The target is a HEPN domain-containing protein from Alphaproteobacteria, possibly one domain of a longer chain. The binder is a 116-residue nanobody.

Target sequence: MPSVARFKSNDLFKGGENFHLNACVGNNGGPYDEMDYGAGFFRAGQIIVDGAKSRQGPVDILVYPATFSFRHGIELYFKFLFKALIKYNNSGREYKKSHSIDRYWVEIKEEICALSAEEFDVSELDDVDAIIRDFVEIDPTGQVFRYPEDLRGNAHLTELALINVEVLGDAMLQLHQRLEHWCYWILELTQRRAEADEAVSG

Starting nanobody: EVQLVESGGGLVQAGGSLRLSCAASGSISKIFVMGWYRQAPGKQRVVVASIDNDGDTDYSNSVKGRFTISRDNAKNTVYLQMNSLKPEDTAVYYCWLLDTNFKFYWGQGTQVTVSS

Modelled complex:
């Protein structure tokens, strides 16, 4: 009997003999949340950029999966951060899974405005504002770096000639670090509040 | 530059209704989201409701079913219809908007007092 006997496998999705390359997924070692997945997509984007810089593939091809990976990483971190904020603020708002990244960014900023200056320095939002505005201008639907045409057959990126993947990668590295810091900070604030509430009740 | 002017606040008996309005004026970039938050005495402010440029709304659970947000895009005005008011709805209500550059603007607030 297999040692992980109650998990399914098939010929493509299974454990292999090189156990260092057996990734744990799903309920095996989980749960894996949006921050876990988001970190994976940010790192995938950086690996692609590094590959282009070391000539491991044509940059003209690699730019699309790199940009998609970064954008999806942003979306996942925003989902995590918004959920953490509504929990911390006890705001009673509904989390909606189908929002765009600009809508999630608005919702995050709304919840941050409920925090005190001691809890969060709102001046940190300005750099992220610029990045999200630039992403939404170029890729409002998340389709532009996945498909060469929209559903009506109109080509994407007709007015943009160049994307420098090093410029993109550097900006995304800084953004990833900032989002990760914010997520862990809100989790820390939540823990401090929970400890304070337990001390009061008894 | 951008000014938000709230109106419609006041004193009302529990179970009553009020309608807040907020008009934006000045050199406004394209508006993305408008909304309301409130701050009760001694409490942190909280989001009450928002409405985006597609008409999608979001409410806190404490006001769902009692409050309705709406927007007149031609007038850059947002409204909050507040029904079945309770003493715990007593707060200063702030209008806010967010433009397509994600710049926040908010007003000076209007007092809503719900007496029992």
């Amino acid at each position: 009997m297999p040692s992980v006997a109650r998990f399914k496998s098939n010929d493509l999705f299974k454990g292999g003999e090189n156990f260092h390359l057996n990734a744990c997924v799903g309920n095996n070692g989980g749960p894996y949340d949006e921050m876990d997945y988001g970190a994976g997509f940010f790192r995938a984007g950086q690996i692609i950029v590094d590959g282009a810089k070391s000539r491991q593939g044509p940059v003209d091809i690699l730019v699309y999966p790199a940009t998609f990976s970064f954008r999806h990483g942003i979306e996942l971190y925003f989902k995590f951060l918004f959920k953490a904020l509504i929990k911390y603020n006890n705001s009673g708002r509904e989390y909606k899974k189908s929002h765009s990244i600009d809508r999630y960014w608005v919702e995050i900023k709304e919840e941050i405005c409920a925090l005190s200056a001691e809890e969060f320095d709102v001046s940190e939002l300005d750099d992220v504002d610029a990045i999200i505005r630039d992403f939404v201008e170029i890729d409002p639907t998340g389709q532009v770096f996945r498909y060469p045409e929209d559903l009506r057959g109109n080509a994407h990126l007709t007015e943009l000639a160049l994307i420098n993947v090093e410029v993109l990668g550097d900006a995304m590295l800084q953004l990833h670090q900032r989002l990760e810091h914010w997520c862990y900070w809100i989790l820390e604030l939540t823990q401090r509040r929970a400890e304070a509430d337990e001390a009061v009740s008894g | 530059e951008v000014q938000l002017v709230e109106s419609g606040g006041g004193l009302v008996q529990a179970g009553g209704s009020l309608r807040l309005s907020c008009a934006a004026s000045g050199s406004i970039s394209k508006i993305f989201v408008m909304g309301w938050y409130r701050q009760a005495p001694g409490k942190q402010r909280v989001v009450v409701a928002s409405i985006d440029n597609d008409g999608d709304t979001d409410y806190s659970n404490s006001v769902k079913g009692r409050f309705t947000i709406s927007r007149d895009n031609a007038k850059n005005t947002v409204y909050l219809q507040m029904n079945s008011l309770k003493p715990e709805d007593t707060a200063v209500y702030y209008c806010w908007l967010l433009d397509t550059n994600f710049k926040f603007y908010w007003g000076q607030g209007t007092q809503v007092t719900v007496s029992s």

The site centers on a helical stretch of the target from Asp102 to Ala114, flanked by a loop carrying Arg93 and Lys96 and by a helix carrying Asp129, Ile132 and Arg133. Both chains are numbered sequentially, so nanobody positions follow no antibody scheme.

Every structure and binding effect here is computed, and none is measured. Each mutant is built on the best design so far, the baseline, and compared with it.

## T57S and D58Y in CDR2

The binder's Thr57 only grazes the target's Lys96, while its Asp58 forms a salt bridge with the target's Arg93 and sits near the like-charged Glu107. In the model, do T57S and D58Y together tighten or loosen the complex?

They loosen it, and the starting design stays the baseline. The mutant has no reliable placement on the target, so there are no new contacts to read. Losing the salt bridge may matter, but either swap could be responsible.

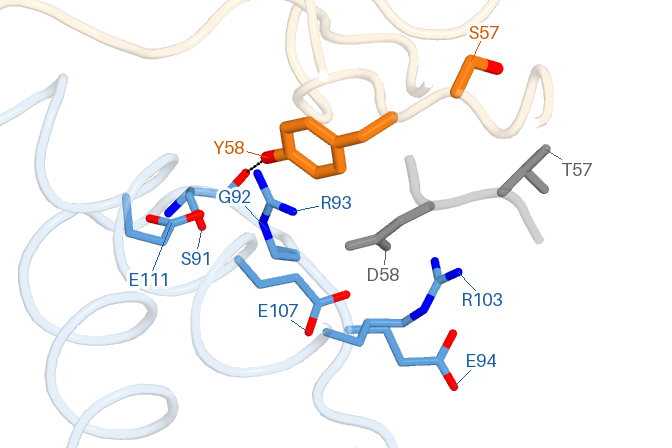
T57S and D58Y near target Arg93, Arg103 and Glu107, with old side chains gray, new ones orange and target residues blue. The close-ups each come from a single predicted structure, whose polar contacts are dashed; some don't hold up in repeat predictions, and the text doesn't count them.

## D58T in CDR2

D58T changes only the aspartate that pairs with the target's Arg93. Can this mutant out-bind the baseline?

No, it is predicted to fall short and is dropped. Again the model cannot settle on a bound arrangement. In the starting design, at least, a neutral hydroxyl seems unable to stand in for that charge.

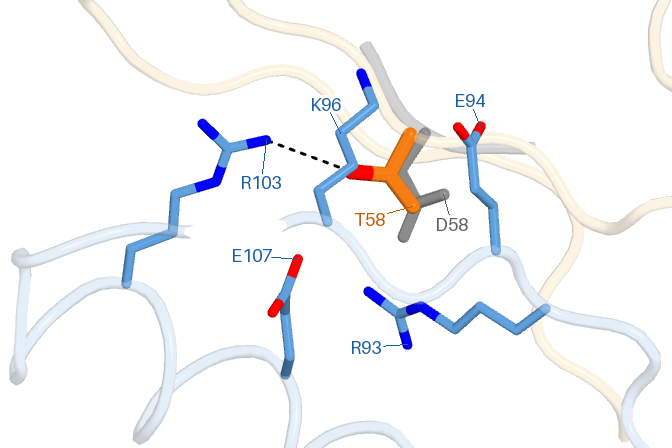
D58T with target Arg93, Lys96, Arg103 and Glu107.

## N53D and L98I in CDR2 and CDR3

The binder's Asn53 has no lasting contact with the target, and its Leu98 rests against the target's Val106. Should we expect N53D with L98I to leave binding intact, or change it?

Expect a change for the better, and both swaps enter the baseline. Ile98 still meets Val106, and Asp53 has no steady partner. Elsewhere, the binder's Asp58 trades the target's Arg93 for Lys96, and its Gln44 loses a hydrogen bond to the target's Asn89. Isoleucine's branching may suit Val106, but the contacts don't explain the gain or say which swap earns it.

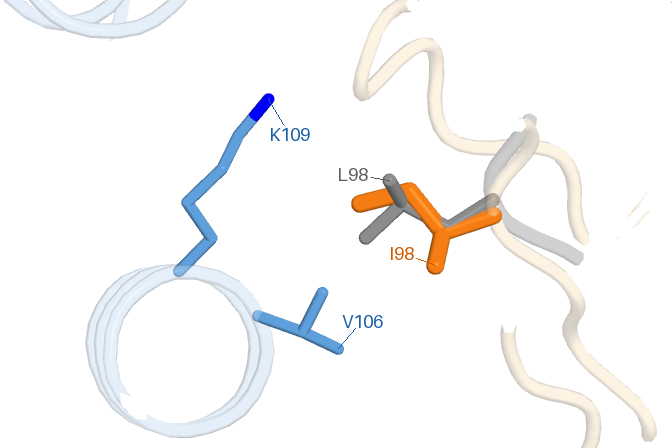
L98I with target Val106 and Lys109.

## V33L in CDR1

The binder's Val33 also lies against the target's Val106. Does V33L weaken or strengthen the modelled grip?

It weakens it greatly, and valine stays. No dependable complex emerges. Leucine is just as hydrophobic but reaches farther, so the likely problem is too little room against the target helix.

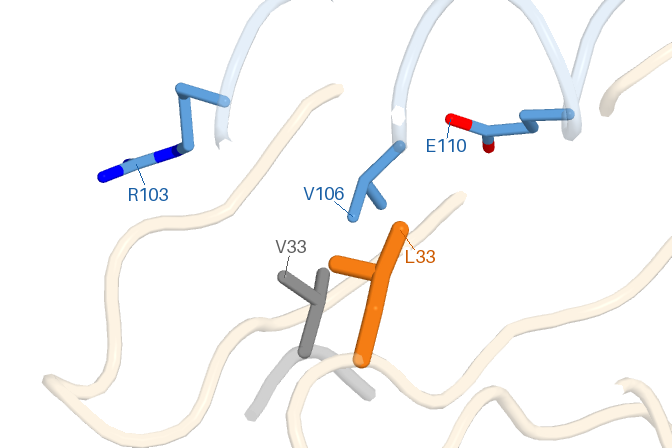
V33L with target Arg103, Val106 and Glu110.

## V33S and D58T in CDR1 and CDR2

The binder's Val33 touches the target's Val106, and its Asp58 now forms salt bridges with the target's Lys96 and Arg103, still close to Glu107. Do V33S and D58T make the binder stick better?

Yes, predicted binding improves, and both are carried forward. Ser33 hydrogen-bonds to the target's Glu110, and Thr58 to Arg93. In the framework, the binder's Tyr37 settles against the target's Ala114, and its Gln44 bonds to the target's Asn89 and Arg193.

A small hydroxyl plausibly suits the space beside Glu110, and threonine removes a like-charge pairing with Glu107. Yet D58T alone hurt the starting design, so either serine outweighs its cost or the other swaps change what position 58 needs.

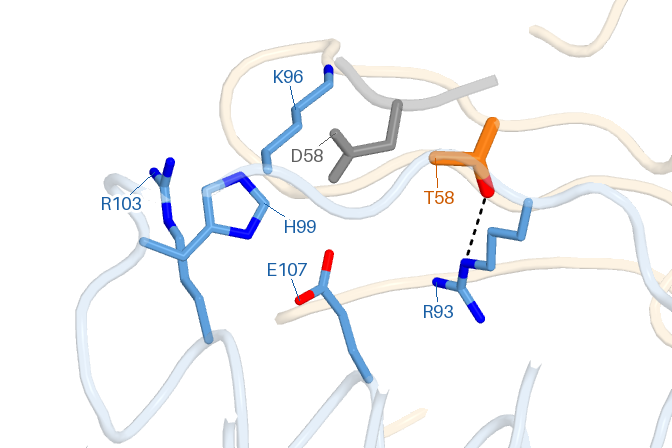
D58T with target Arg93, Lys96, Arg103 and Glu107.

## F32R and I98L in CDR1 and CDR3

The binder's Phe32 lies across the target's Asp102, Arg103 and Val106, and its Ile98 also touches Val106. Do F32R and I98L tighten or loosen the computed complex?

They loosen it, so neither is kept. Arg32 stays against Val106 and forms a salt bridge with Asp102, but brings its positive charge close to Arg103. Leu98 touches the target's Val106 and Lys109. Repulsion may cancel the new bridge, though the return to leucine could also be costly.

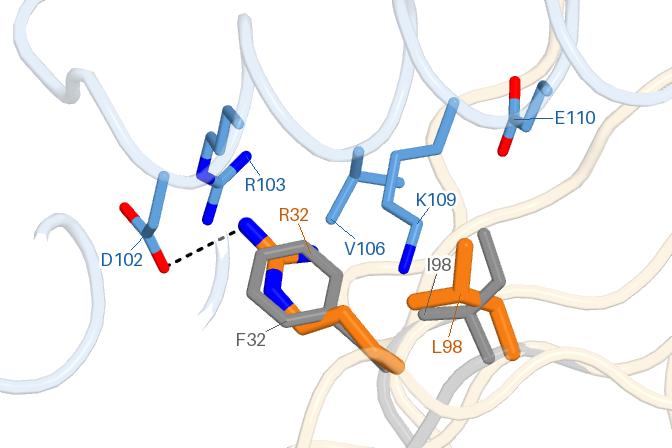
F32R and I98L with target Asp102, Arg103, Val106 and Lys109.

## Y59F and I98E in CDR2 and CDR3

The binder's Tyr59 brushes the target's Gly92 and Arg93, while its Ile98 covers the target's Val106. Can a mutant with Y59F and I98E out-bind the baseline?

No, it falls far short in the prediction and is discarded. The model finds no convincing way to dock it. Glutamate is the likelier cause, since it would put a charge against nonpolar Val106 and near the target's Glu110, but the lost tyrosine hydroxyl is not tested separately.

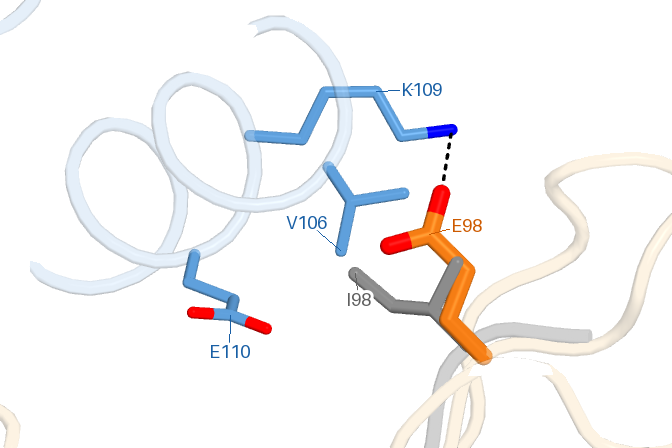
I98E with target Val106, Lys109 and Glu110.

## F32L in CDR1

F32L replaces the ring that spans the target's Asp102, Arg103 and Val106. Should we expect binding to hold steady or change?

It changes for the better in the model, and Leu32 joins the baseline. Leucine touches only Val106, and the binder's Ser60 comes to rest against the target's Ser91. The smaller side chain probably keeps the useful hydrophobic contact without crowding the charged pair beside it.

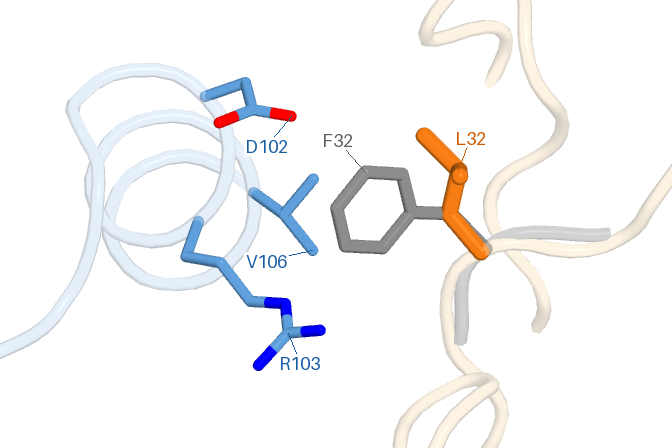
F32L with target Asp102, Arg103 and Val106.

## D54E and N101L in CDR2 and CDR3

The binder's Asp54 has no steady target partner, and its Asn101 just skims the target's Arg133. Do D54E and N101L weaken or strengthen the grip?

Neither: the predicted grip is essentially unchanged, and the baseline stands. Leu101 leans on Arg133 and makes a backbone hydrogen bond to it, while Glu54 finds no partner. The binder's Asp56 loses a salt bridge with the target's Lys96, which might offset any gain.

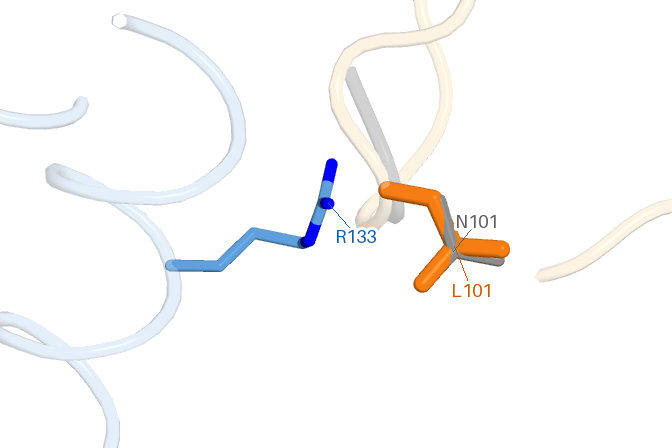
N101L with target Arg133.

## D54P in CDR2

D54P puts proline in place of that same unpartnered aspartate. Does it make the binder stick better?

No, computed binding gets worse, and the swap is dropped. Pro54 makes no lasting target contact either, but the binder's Ser60 leaves the target's Ser91. Proline restricts the backbone and removes a negative charge, and either effect could shift how CDR2 sits.

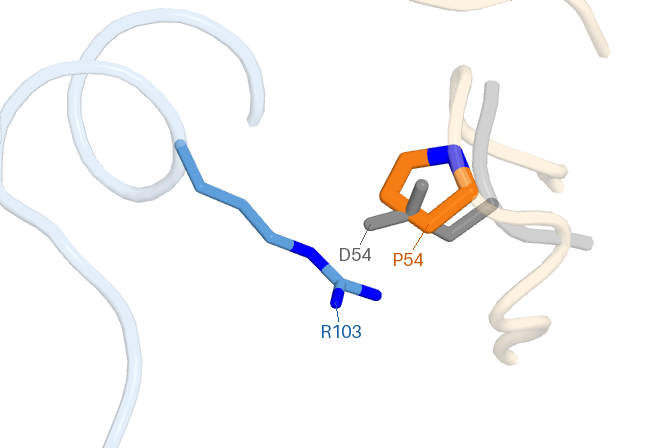
D54P with target Arg103.

## D54E in CDR2

This time D54E comes alone, lengthening a side chain that holds no steady contact. Does it tighten or loosen the modelled complex?

Neither, so aspartate stays. Glu54 remains unpartnered, and the bridge from the binder's Asp56 to the target's Lys96 again disappears. That loss evidently costs little, which suggests N101L also added little in the earlier pair.

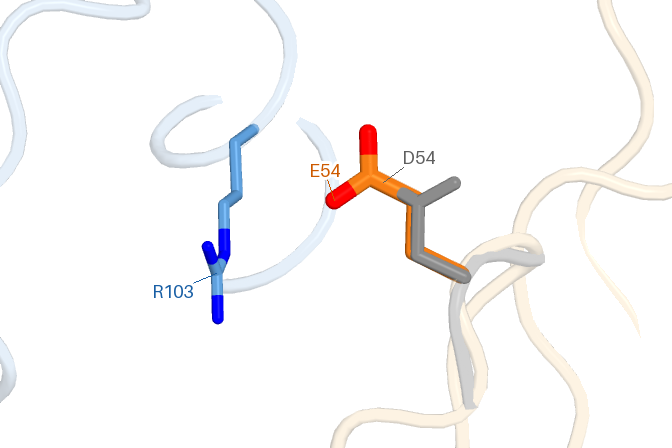
D54E with target Arg103.

## L32F and K103N in CDR1 and CDR3

The binder's Leu32 touches the target's Val106, while its Lys103 has no stable contact. Can L32F with K103N out-bind the baseline?

No, the pair is predicted to fall short and is set aside. Phe32 again spreads over the target's Asp102, Arg103 and Val106, and Asn103 finds no partner. The binder's Asp56 gains a salt bridge with the target's Arg103, but its Ser50 loses a hydrogen bond to the target's Arg93. The result fits the earlier preference for leucine, though K103N may contribute.

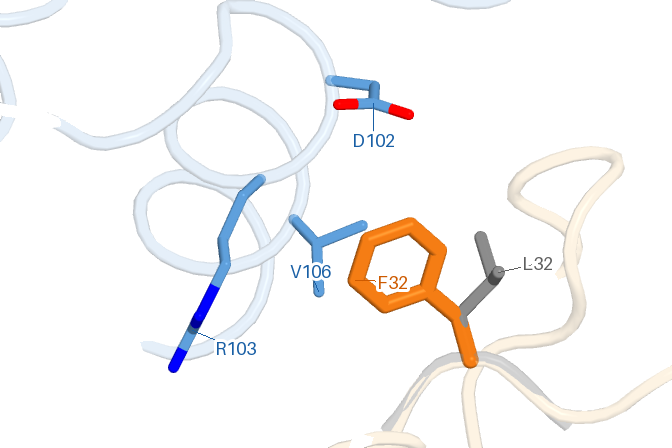
L32F with target Asp102, Arg103 and Val106.

## S33T and T58D in CDR1 and CDR2

The binder's Ser33 hydrogen-bonds to the target's Glu110, and its Thr58 to the target's Arg93. Should we expect S33T and T58D to preserve binding or change it?

Expect a large change for the worse, so serine and threonine remain. Thr33 touches Val106 instead of bonding to Glu110. Asp58 forms a salt bridge with Arg93 but again sits near the target's Glu107, and the binder's Ser50, Asp56 and Ser60 lose contacts with the target loop. Threonine is branched like valine, and its methyl may keep the hydroxyl from Glu110, although the blame cannot be divided between the swaps.

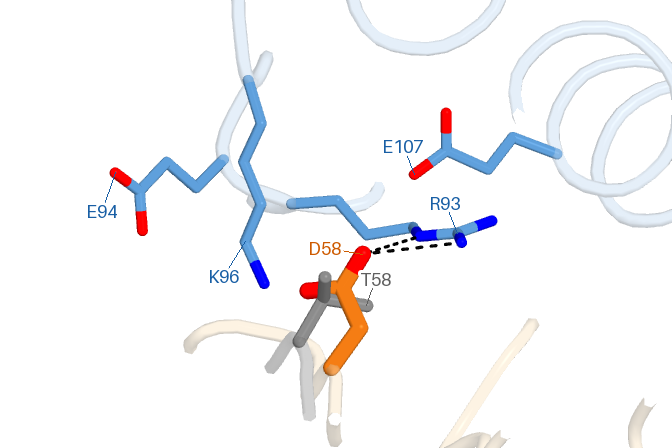
T58D with target Arg93, Glu94, Lys96 and Glu107.

## D54H and F102N in CDR2 and CDR3

The binder's Asp54 has no regular contact. Its Phe102 nestles among the target's Asp102, Trp105, Val106, Asp129, Ile132 and Arg133, with a backbone hydrogen bond to Lys109. Do D54H and F102N weaken or strengthen the grip?

They sharply weaken the predicted grip and are not kept. The binder shifts on the target, with His54 still unpartnered. Asn102 hydrogen-bonds to the target's Lys109 and Asp126 and touches Leu125 and Asp129. A small amide probably cannot replace a ring buried between helices, though D54H may share the blame.

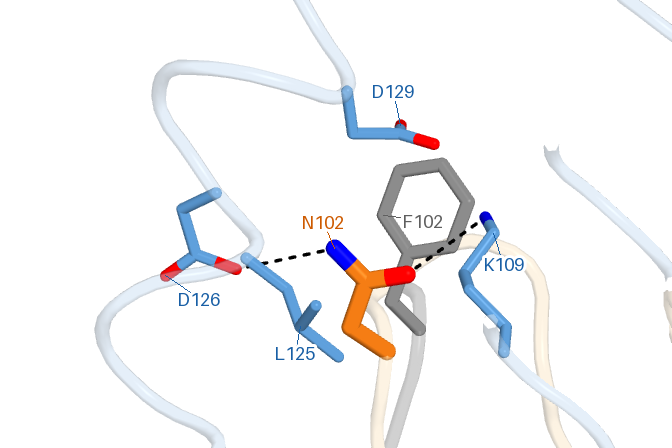
F102N with target Lys109, Leu125, Asp126 and Asp129, the old binder laid onto the new pose.

## L32F and Y59M in CDR1 and CDR2

The binder's Leu32 sits against the target's Val106, and its Tyr59 lightly touches the target's Gly92, Arg93 and Glu94. Do L32F and Y59M make the binder stick better?

No, modelled binding worsens, and the baseline holds. Phe32 returns to the target's Asp102 and Arg103 as well as Val106, while Met59 only grazes Gly92 and Arg93. The binder's Ser60 loses the target's Ser91. Undoing F32L could explain the drop, leaving methionine's own effect unclear.

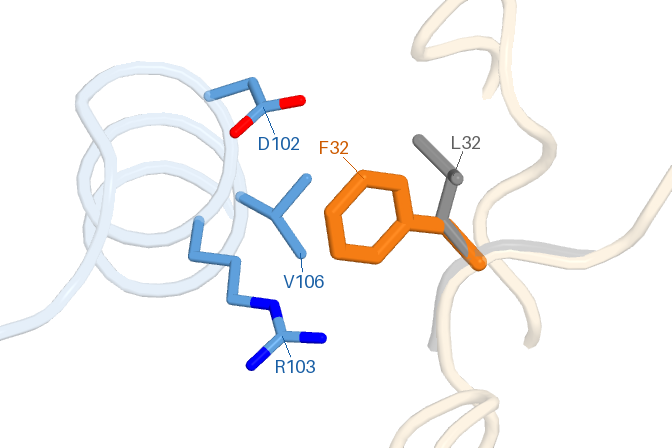
L32F with target Asp102, Arg103 and Val106.

## D54I and Y59L in CDR2

The binder's Asp54 lacks a steady partner, and its Tyr59 skims the target's loop from Gly92 to Glu94. Do D54I and Y59L tighten or loosen the predicted complex?

They loosen it, and both are dropped. Ile54 makes no lasting contact, and Leu59 brushes Gly92 and Arg93. The binder's Ser50 switches from the target's Arg93 to Glu110, while its Leu32 and Ser60 lose the target's Val106 and Ser91. These distant changes suggest that one or both swaps disturb how the binder is seated.

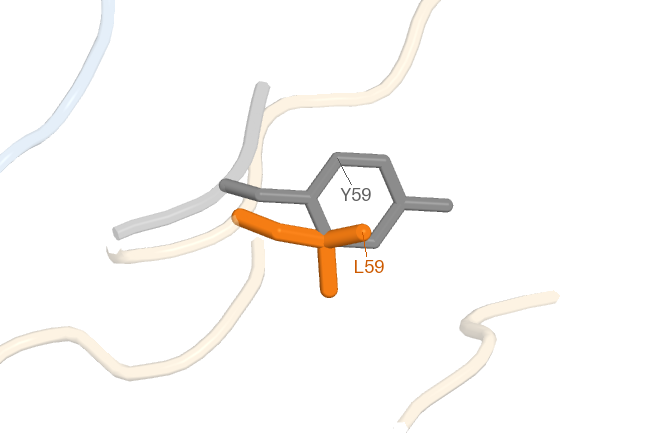
Y59L, with no target residue close enough to draw.

## What this target wants

The best design overall carries F32L, V33S, N53D, D58T and L98I. It is predicted to bind far better than the start, with a confidently modelled interface.

Final nanobody: EVQLVESGGGLVQAGGSLRLSCAASGSISKILSMGWYRQAPGKQRVVVASIDDDGDTTYSNSVKGRFTISRDNAKNTVYLQMNSLKPEDTAVYYCWLIDTNFKFYWGQGTQVTVSS

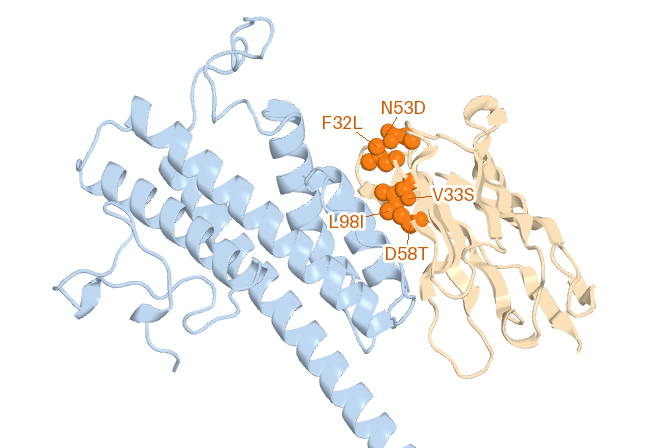
The whole final complex, with the target pale blue, the binder pale orange and side chains that differ from the start as orange spheres.

The predictions favor a hydrophobic core on the target's central helix. The binder's Phe102 fills the space beside the target's Trp105 and Ile132, and its Leu32 and Ile98 cover the target's Val106 with medium-sized aliphatic side chains. The binder's Tyr37, Trp96 and Phe104 extend the contact over the target's Glu110, Cys113 and Ala114, though no mutant tests them.

Around that core, the model favors small polar residues: the binder's Ser33 for the target's Glu110 and, alongside that serine, Thr58 for the target's Arg93. The binder's Asp52 and Asp56 complement the target's Arg103 and Lys96. Position 54 does best as an acid among the residues tried, and no mutant that replaces Tyr59 comes out ahead.

The predictions argue against extra bulk at binder position 33, a ring at 32 and proline at 54. Less certainly, because these swaps come in pairs, they also disfavor arginine at 32, a negative charge at 98 and a small polar residue at 102. On this mixed-charge surface, a new salt bridge is no promise of better predicted binding when a like charge lies next door.